Mutational analysis of a nanobody designed against FtsQ

The target was the cell division protein FtsQ from Salmonella enterica.

Target sequence: MLYGPEGSASEVLQGYREMGQVLAKDKFTLKEAAMTARRSWQLTLNNGIKLNLGRGDTMKRLARFVELYPVLQQQAANRWQTD

Starting nanobody, numbered sequentially along the chain: QVQLVESGGGLVQAGGSLRLSCAVSGRTFGILAVGWFRQAPGKEREFVATITWIGGNTLYADSVKGRFTISRDTAKNMVFLQMNSLKIEDTALYYCAVREGLTINYNDEYRDTIYWGQGTQVTVSS

This is the structural model for those sequences.
């Protein structure tokens, strides 16, 4: 599912393809991509993760998510014992 | 909402084996890690094993290392606990649990939510 303001279909599709390629390198799959009139992006992955990338530097922020996600998983697993 | 349903519990003789399953259903926003816990009567609930969802990294309680194996099937949203060489002290109600992230922002703190199953009874007899 792709969402954007009226007349933005081409821009949303281009963003979807670029972000999808970055995510696919680390086995993530896009389910939804939404862009607002202000060009703020929100992604939903097939595993249910929602990424609020905001506007500006969206590809840099996406790459940061891909780097941090394994760390977040390990931290969650480690936190079982501190609960 | 996320629902967890455990199965595979039962009565088994010491030295025997059981395989527990946990089905994860409902709307999820990002499973980070899944764990198995157990609680014997009169004792506090204790950690048994965990696995990271995508990476598959495992951690075990010392009391079960070498005997229990956690695994998951990310395509089917299933988690398993293979229990071998069962001892009487393994008798407990076994719970699966999921840590799930709701939303990850580029600049925001991350929070997980823990969902628990109802438990499946494992009874080890001599």
């Amino acid at each position: 599912m792709l969402y954007g303001p009226e007349g933005s279909a081409s821009e949303v599709l281009q963003g979807y393809r670029e972000m999808g390629q970055v995510l696919a390198k680390d086995k993530f799959t896009l389910k939804e991509a939404a862009m607002t009139a202000r060009r703020s992006w929100q992604l939903t992955l097939n595993n249910g993760i929602k990424l609020n990338l905001g506007r500006g530097d969206t590809m840099k922020r996406l790459a940061r998510f891909v780097e941090l996600y394994p760390v977040l998983q390990q931290q969650a697993a480690n936190r079982w014992q501190t609960d | 909402q996320v629902q967890l349903v455990e199965s595979g519990g039962g009565l088994v003789q010491a030295g025997g084996s059981l395989r527990l399953s946990c089905a994860v259903s409902g709307r999820t926003f990002g499973i980070l890690a899944v764990g198995w816990f157990r609680q014997a009567p009169g004792k506090e609930r204790e950690f048994v094993a965990t696995i990271t969802w995508i990476g598959g990294n495992t951690l075990y309680a010392d009391s079960v290392k070498g005997r229990f194996t956690i695994s998951r099937d990310t395509a089917k949203n299933m988690v398993f606990l293979q229990m071998n060489s069962l001892k009487i002290e393994d008798t407990a109600l076994y719970y699966c649990a999921v840590r799930e992230g709701l939303t990850i922002n580029y600049n925001d703190e991350y929070r997980d939510t823990i969902y628990w199953g109802q438990g499946t009874q494992v009874t080890v007899s001599s």

Nothing was measured, and all structures and effects on binding were computational predictions.

The first candidate changed nanobody Thr52 to Tyr, Ala97 to Ser and Tyr106 to Asn, and the prediction was that these mutations weakened binding relative to the starting design, which served as the reference. In that design, Thr52 lay against target Gln73 and Gln74, Ala97 against target Trp80, and Tyr106 against target Leu53 and Arg61. The candidate could not be placed reliably on FtsQ, so crowding at position 52 and lost packing at the other sites were only possible explanations.

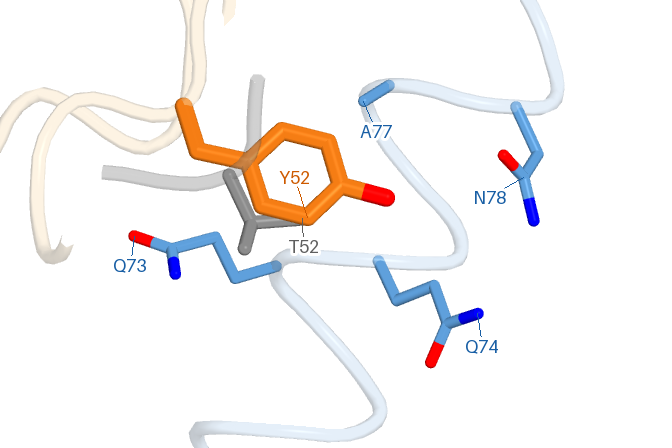
Thr52 to Tyr near target Gln73, Gln74, Ala77 and Asn78, with the old side chain in gray, the new one in orange and target residues in blue. In every panel, a dashed line is a polar contact in that particular model; the discussion ignores those that don't recur across predictions.

A candidate combining Ile54 to Ser, Leu102 to Ser and Asp112 to Glu, set against the reference, was predicted to bind more strongly. In CDR2, Ser54 exchanged packing on target Tyr69 and Gln73 for a side-chain hydrogen bond to Gln73. In CDR3, Ser102 formed a backbone hydrogen bond with target Lys50, which leucine had only grazed, and Glu112 kept the salt bridge to target Arg79. Better pairing with the target strand may have helped, although no mutation could be credited individually. This candidate became the reference.

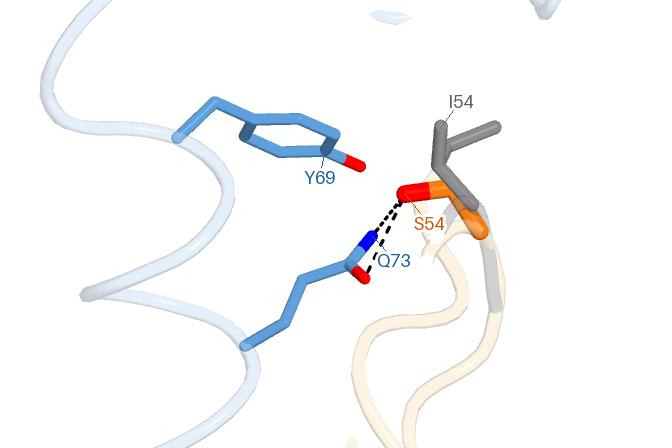
Ile54 to Ser beside target Tyr69 and Gln73.

Within the nanobody, changing Ile114 to Glu did not appreciably alter predicted affinity. Isoleucine had rested on target Trp80, whereas glutamate hardly reached it. That contact was apparently dispensable, or was offset by gains elsewhere, such as nanobody Leu59 meeting target Ala77. The reference kept Ile114.

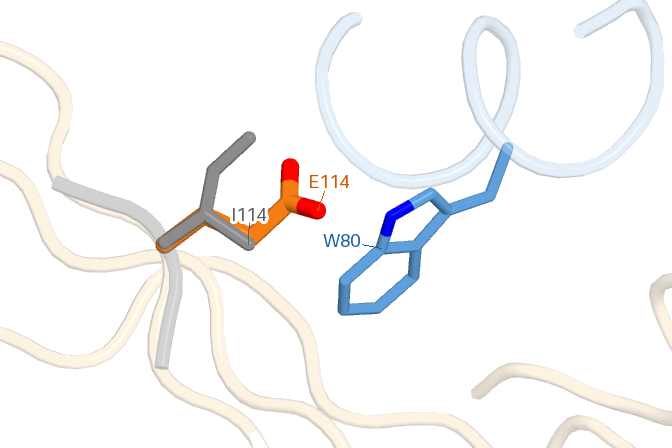
Ile114 to Glu beside target Trp80.

The computed verdict on Arg111 to Pro was reduced binding. Neither residue made lasting contact with FtsQ, so direct contacts did not explain the result. Proline restricts the backbone and may have reshaped CDR3, where nanobody Thr103 lost its packing on target Lys50 and nanobody Ile104 shifted from target Leu72 to Leu51.

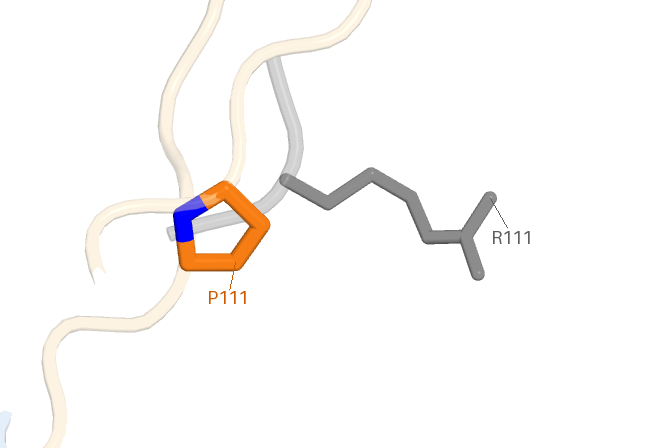
Arg111 to Pro, with no target residue near enough to be drawn.

Gly101 to Val was expected to strengthen binding greatly. Glycine had scarcely touched target Ile49, while valine packed against it. The gain plausibly came from covering this hydrophobic strand residue, and a branched side chain may also have steadied the loop just ahead of the segment that paired with the target backbone. The mutation was carried forward in a new reference.

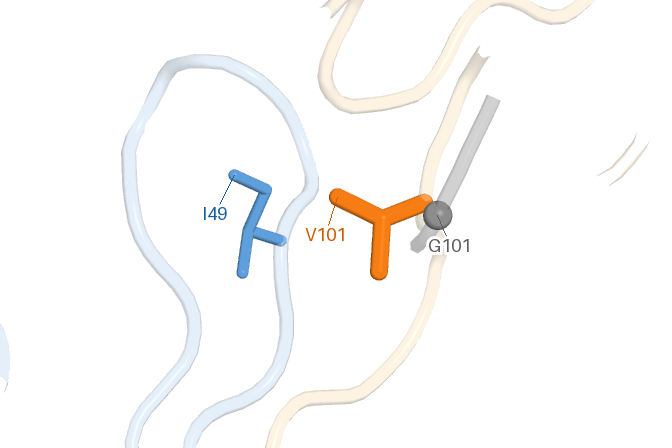
Gly101 to Val beside target Ile49.

With Gly35 to Asp, Arg99 to Lys and Ser102 to Tyr, modelled binding was far weaker than in this reference. Asp35 touched and hydrogen-bonded to target Trp80, but nanobody Thr50 and Ala97 lost their hold on that ring. Lys99 gained a hydrogen bond to the backbone of target Ala76 and no longer packed against target Arg79, while Tyr102 kept the backbone bond to target Lys50. A carboxylate in the largely nonpolar surroundings of the tryptophan was a likely cost, though it was not tested alone.

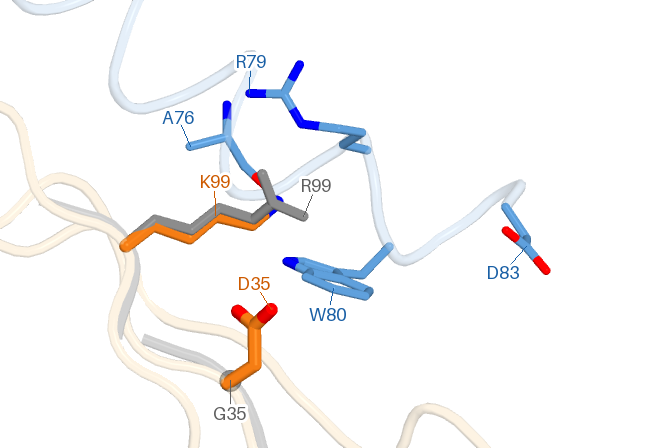
Arg99 to Lys and Gly35 to Asp among target Ala76, Arg79, Trp80 and Asp83.

In CDR3, the change of Ile104 to Lys sharply decreased predicted affinity. Isoleucine had nestled against target Ile49 and Phe65 while its backbone paired with target Lys50 and Asn52. No dependable binding arrangement emerged for the lysine candidate, presumably because this hydrophobic site between strand and helix could not accommodate a charge.

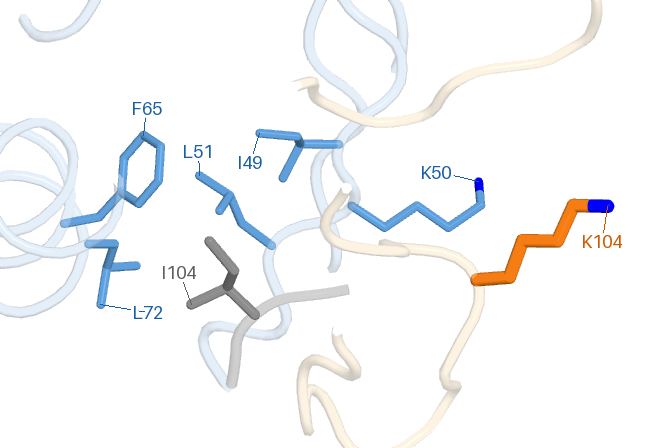
Ile104 to Lys, laid onto the reference pose, with target Ile49, Lys50, Leu51, Phe65 and Leu72.

For Thr28 to Ser, Thr52 to Gln and Glu112 to Phe, the predicted verdict was greatly reduced binding. Phe112 lay along target Leu72, Gln75 and Ala76, but gave up the salt bridge to target Arg79. Gln52 retained contact with target Gln73 but not Gln74, and nanobody Trp53 and Ser54 lost hydrogen bonds to Gln73. Ser28 shed only a marginal contact with target Asn47. The added hydrophobic packing seemingly failed to repay the polar losses.

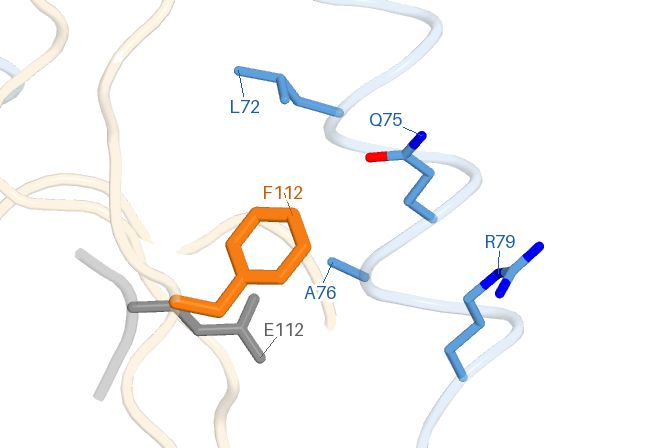
Glu112 to Phe beside target Leu72, Gln75, Ala76 and Arg79.

The expectation for Tyr106 to Glu, Tyr110 to Met and Glu112 to Asp was that they weakened binding severely. Glu106 preserved the backbone pairing with target Asn52 and contact with Leu53, but no longer covered Gly54 and Arg61. Met110 only brushed the target helix, where tyrosine had packed against Leu72 and hydrogen-bonded to Arg79. Since Asp112 maintained the salt bridge to that arginine, removal of the aromatic rings was the more probable cause.

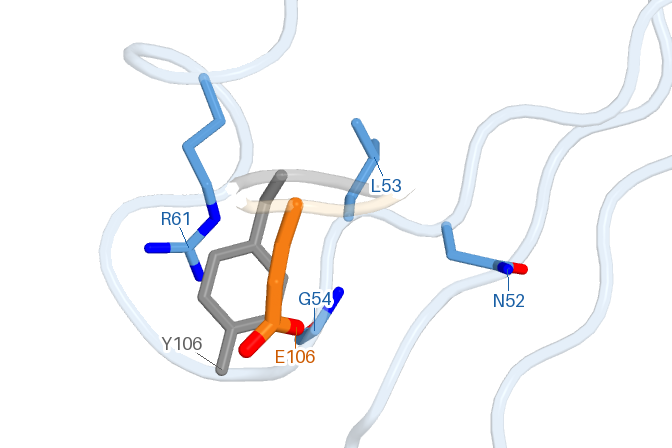
Tyr106 to Glu with target Asn52, Leu53, Gly54 and Arg61.

Ser54 to Gly, compared with the reference, gave roughly equivalent predicted binding. The side-chain hydrogen bond to target Gln73 disappeared, while the bond from the backbone persisted. This suggested that the serine hydroxyl contributed little, although Ser54 stayed in the reference.

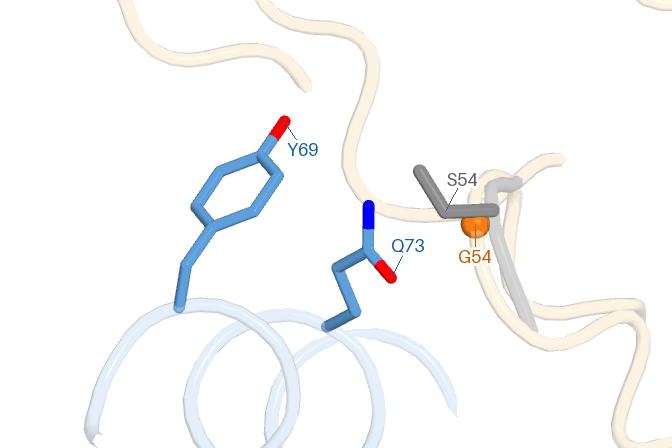
Ser54 to Gly beside target Tyr69 and Gln73.

Introduced together into the nanobody, Thr52 to Ser, Ser102 to Glu and Ile104 to Val decreased its computed affinity. Ser52 lost contact with target Gln74, and the neighbouring CDR2 hydrogen bonds to target Gln73 disappeared. The shorter Val104 still reached target Phe65 but not Ile49, while Glu102 kept its backbone bond to target Lys50. Trimming either position 52 or 104 could therefore have loosened the fit.

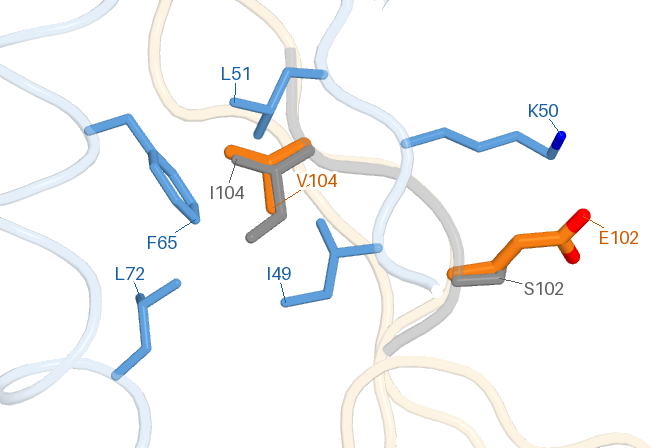
Ile104 to Val and Ser102 to Glu with target Ile49, Lys50, Leu51, Phe65 and Leu72.

The modelled verdict on Thr50 to Tyr, Ser54 to Tyr and Tyr106 to Leu was much reduced binding. Tyr50 hydrogen-bonded to target Gln74 and Asn78 instead of Trp80, and Tyr54 traded its side-chain bond to target Gln73 for packing on Tyr69. Leu106 kept the strand pairing and reached target Phe65, but left Gly54. These exchanges did not readily explain so large a loss. Added bulk may have displaced the target helix, since nanobody Ala33 and Arg99 lost packing on its Ala76 and Arg79, respectively.

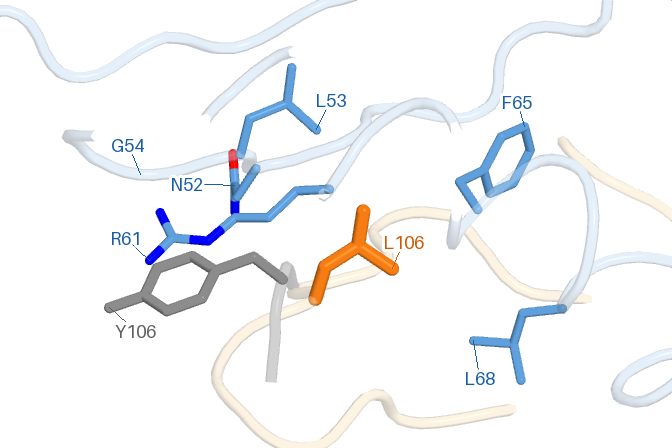
Tyr106 to Leu among target Asn52, Leu53, Gly54, Arg61, Phe65 and Leu68.

Gly30 to Asn, Arg99 to Val and Tyr110 to Arg were together expected to weaken binding. Asn30 made closer contact with target Asn47 and Ile49 than glycine had. Val99 removed a positive charge near target Arg79 but also the packing against it, and Arg110 placed a new positive charge there at the expense of a hydrogen bond. Repulsion may have contributed, as may the contacts with target Trp80 lost by nanobody Thr50 and Ile114.

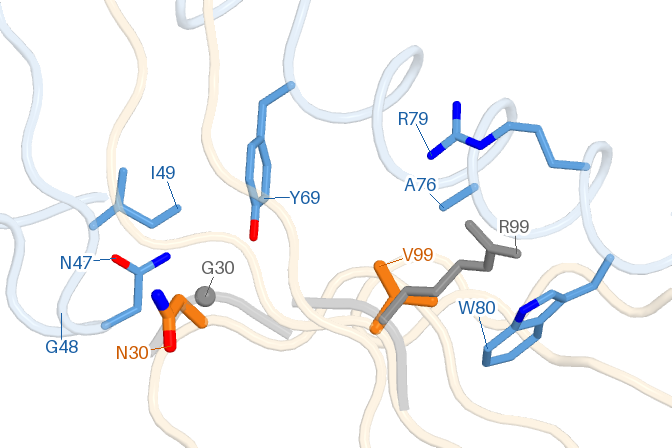
Arg99 to Val and Gly30 to Asn with target residues including Asn47, Ile49, Ala76, Arg79 and Trp80.

Arg99 to Glu alone, judged against the reference, gave weaker predicted binding. Glutamate replaced the like-charge pairing with a salt bridge to target Arg79 and hydrogen-bonded to target Trp80. However, the packing of arginine against target Ala76 and Arg79 was lost, along with the hydrogen bond from nanobody Thr50 and the packing from Ile114 on the tryptophan. The fit of the long arginine side chain appeared to matter more than charge complementarity, consistent with the candidates carrying lysine or valine here.

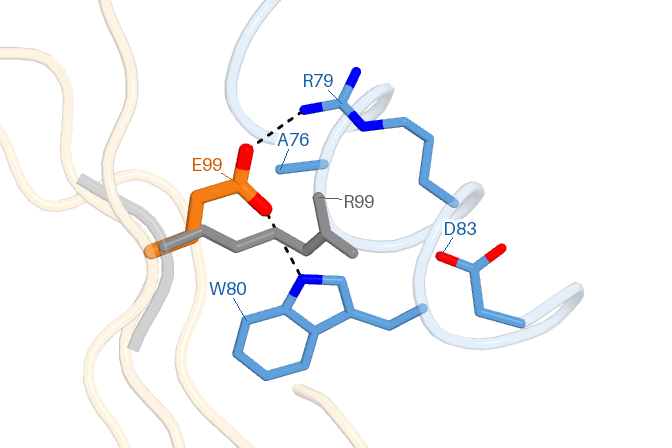
Arg99 to Glu among target Ala76, Arg79, Trp80 and Asp83.

At the base of CDR3, changing Ala97 to Gly left modelled affinity about the same. Without the methyl group, this position nearly lost contact with target Trp80, but nanobody Trp116 now met the ring and may have compensated. The mutation was not retained.

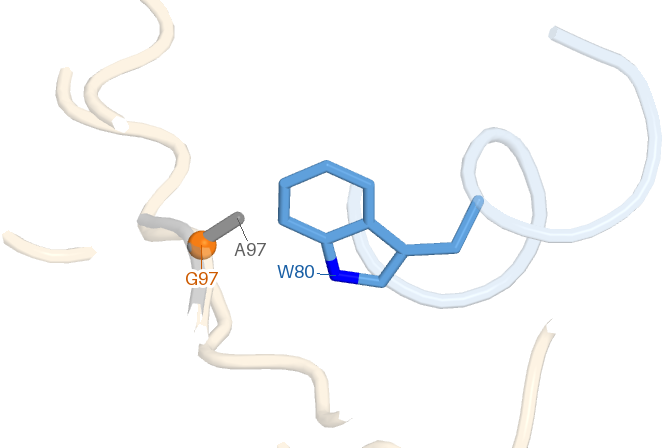
Ala97 to Gly beside target Trp80.

The predicted verdict on Ser54 to Leu was essentially unchanged binding. Leucine replaced the side-chain hydrogen bond with packing on target Tyr69 and Gln73, and kept the backbone bond to Gln73. Serine, glycine and leucine thus performed alike, which implied that this position acted mainly through its backbone. The reference kept Ser54.

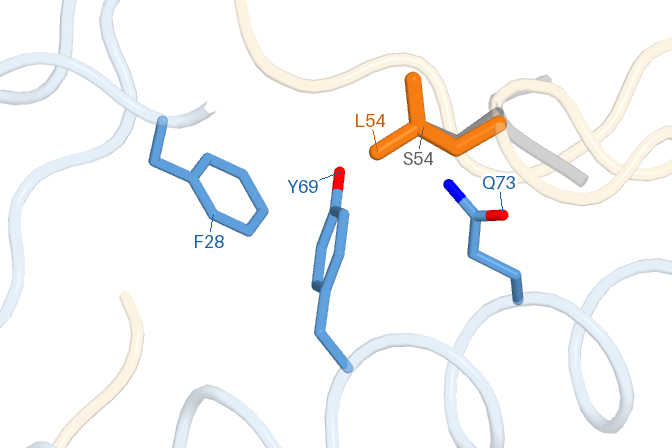
Ser54 to Leu near target Phe28, Tyr69 and Gln73.

The best design overall carried Ile54 to Ser, Gly101 to Val, Leu102 to Ser and Asp112 to Glu. It was predicted to bind far more strongly than the starting nanobody, with a confidently modelled interface.

Final sequence: QVQLVESGGGLVQAGGSLRLSCAVSGRTFGILAVGWFRQAPGKEREFVATITWSGGNTLYADSVKGRFTISRDTAKNMVFLQMNSLKIEDTALYYCAVREVSTINYNDEYRETIYWGQGTQVTVSS

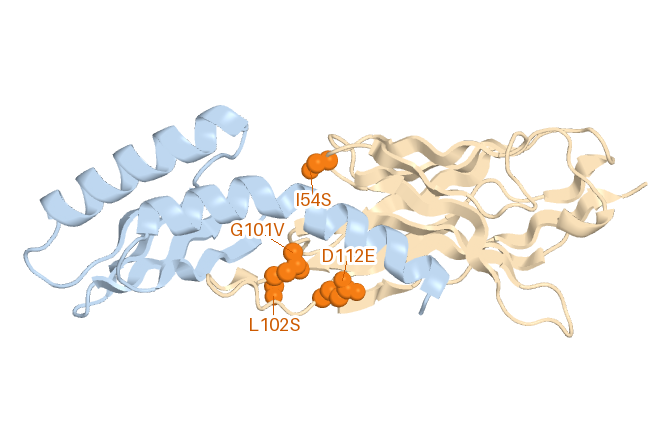
The final complex, with FtsQ in pale blue, the nanobody in pale orange and side chains differing from the start as orange spheres.

Taken together, the predictions favored a CDR3 whose backbone at positions 102, 104 and 106 paired with the target strand at Lys50 and Asn52, supported by hydrophobic side chains. Nanobody Val101 against target Ile49 was the only gain traced to a single mutation, and nanobody Ile104 against target Ile49 and Phe65 did not tolerate lysine. Tyrosines at nanobody positions 106 and 110 and an acidic residue at 112, facing target Arg79, also appeared preferable, although that evidence came from combined mutations.

Along the target helix, the predictions favored enclosing Trp80 with nanobody Phe37, Phe47, Thr50 and Arg99, and keeping a compact threonine at position 52 against target Gln73 and Gln74. Nanobody positions 54, 97 and 114 tolerated the single mutations tried. The changes to avoid were a charge at 104, proline at 111 and replacement of Arg99 merely to match charges, and, less certainly, a carboxylate at 35 or bulky residues at 50 and 52.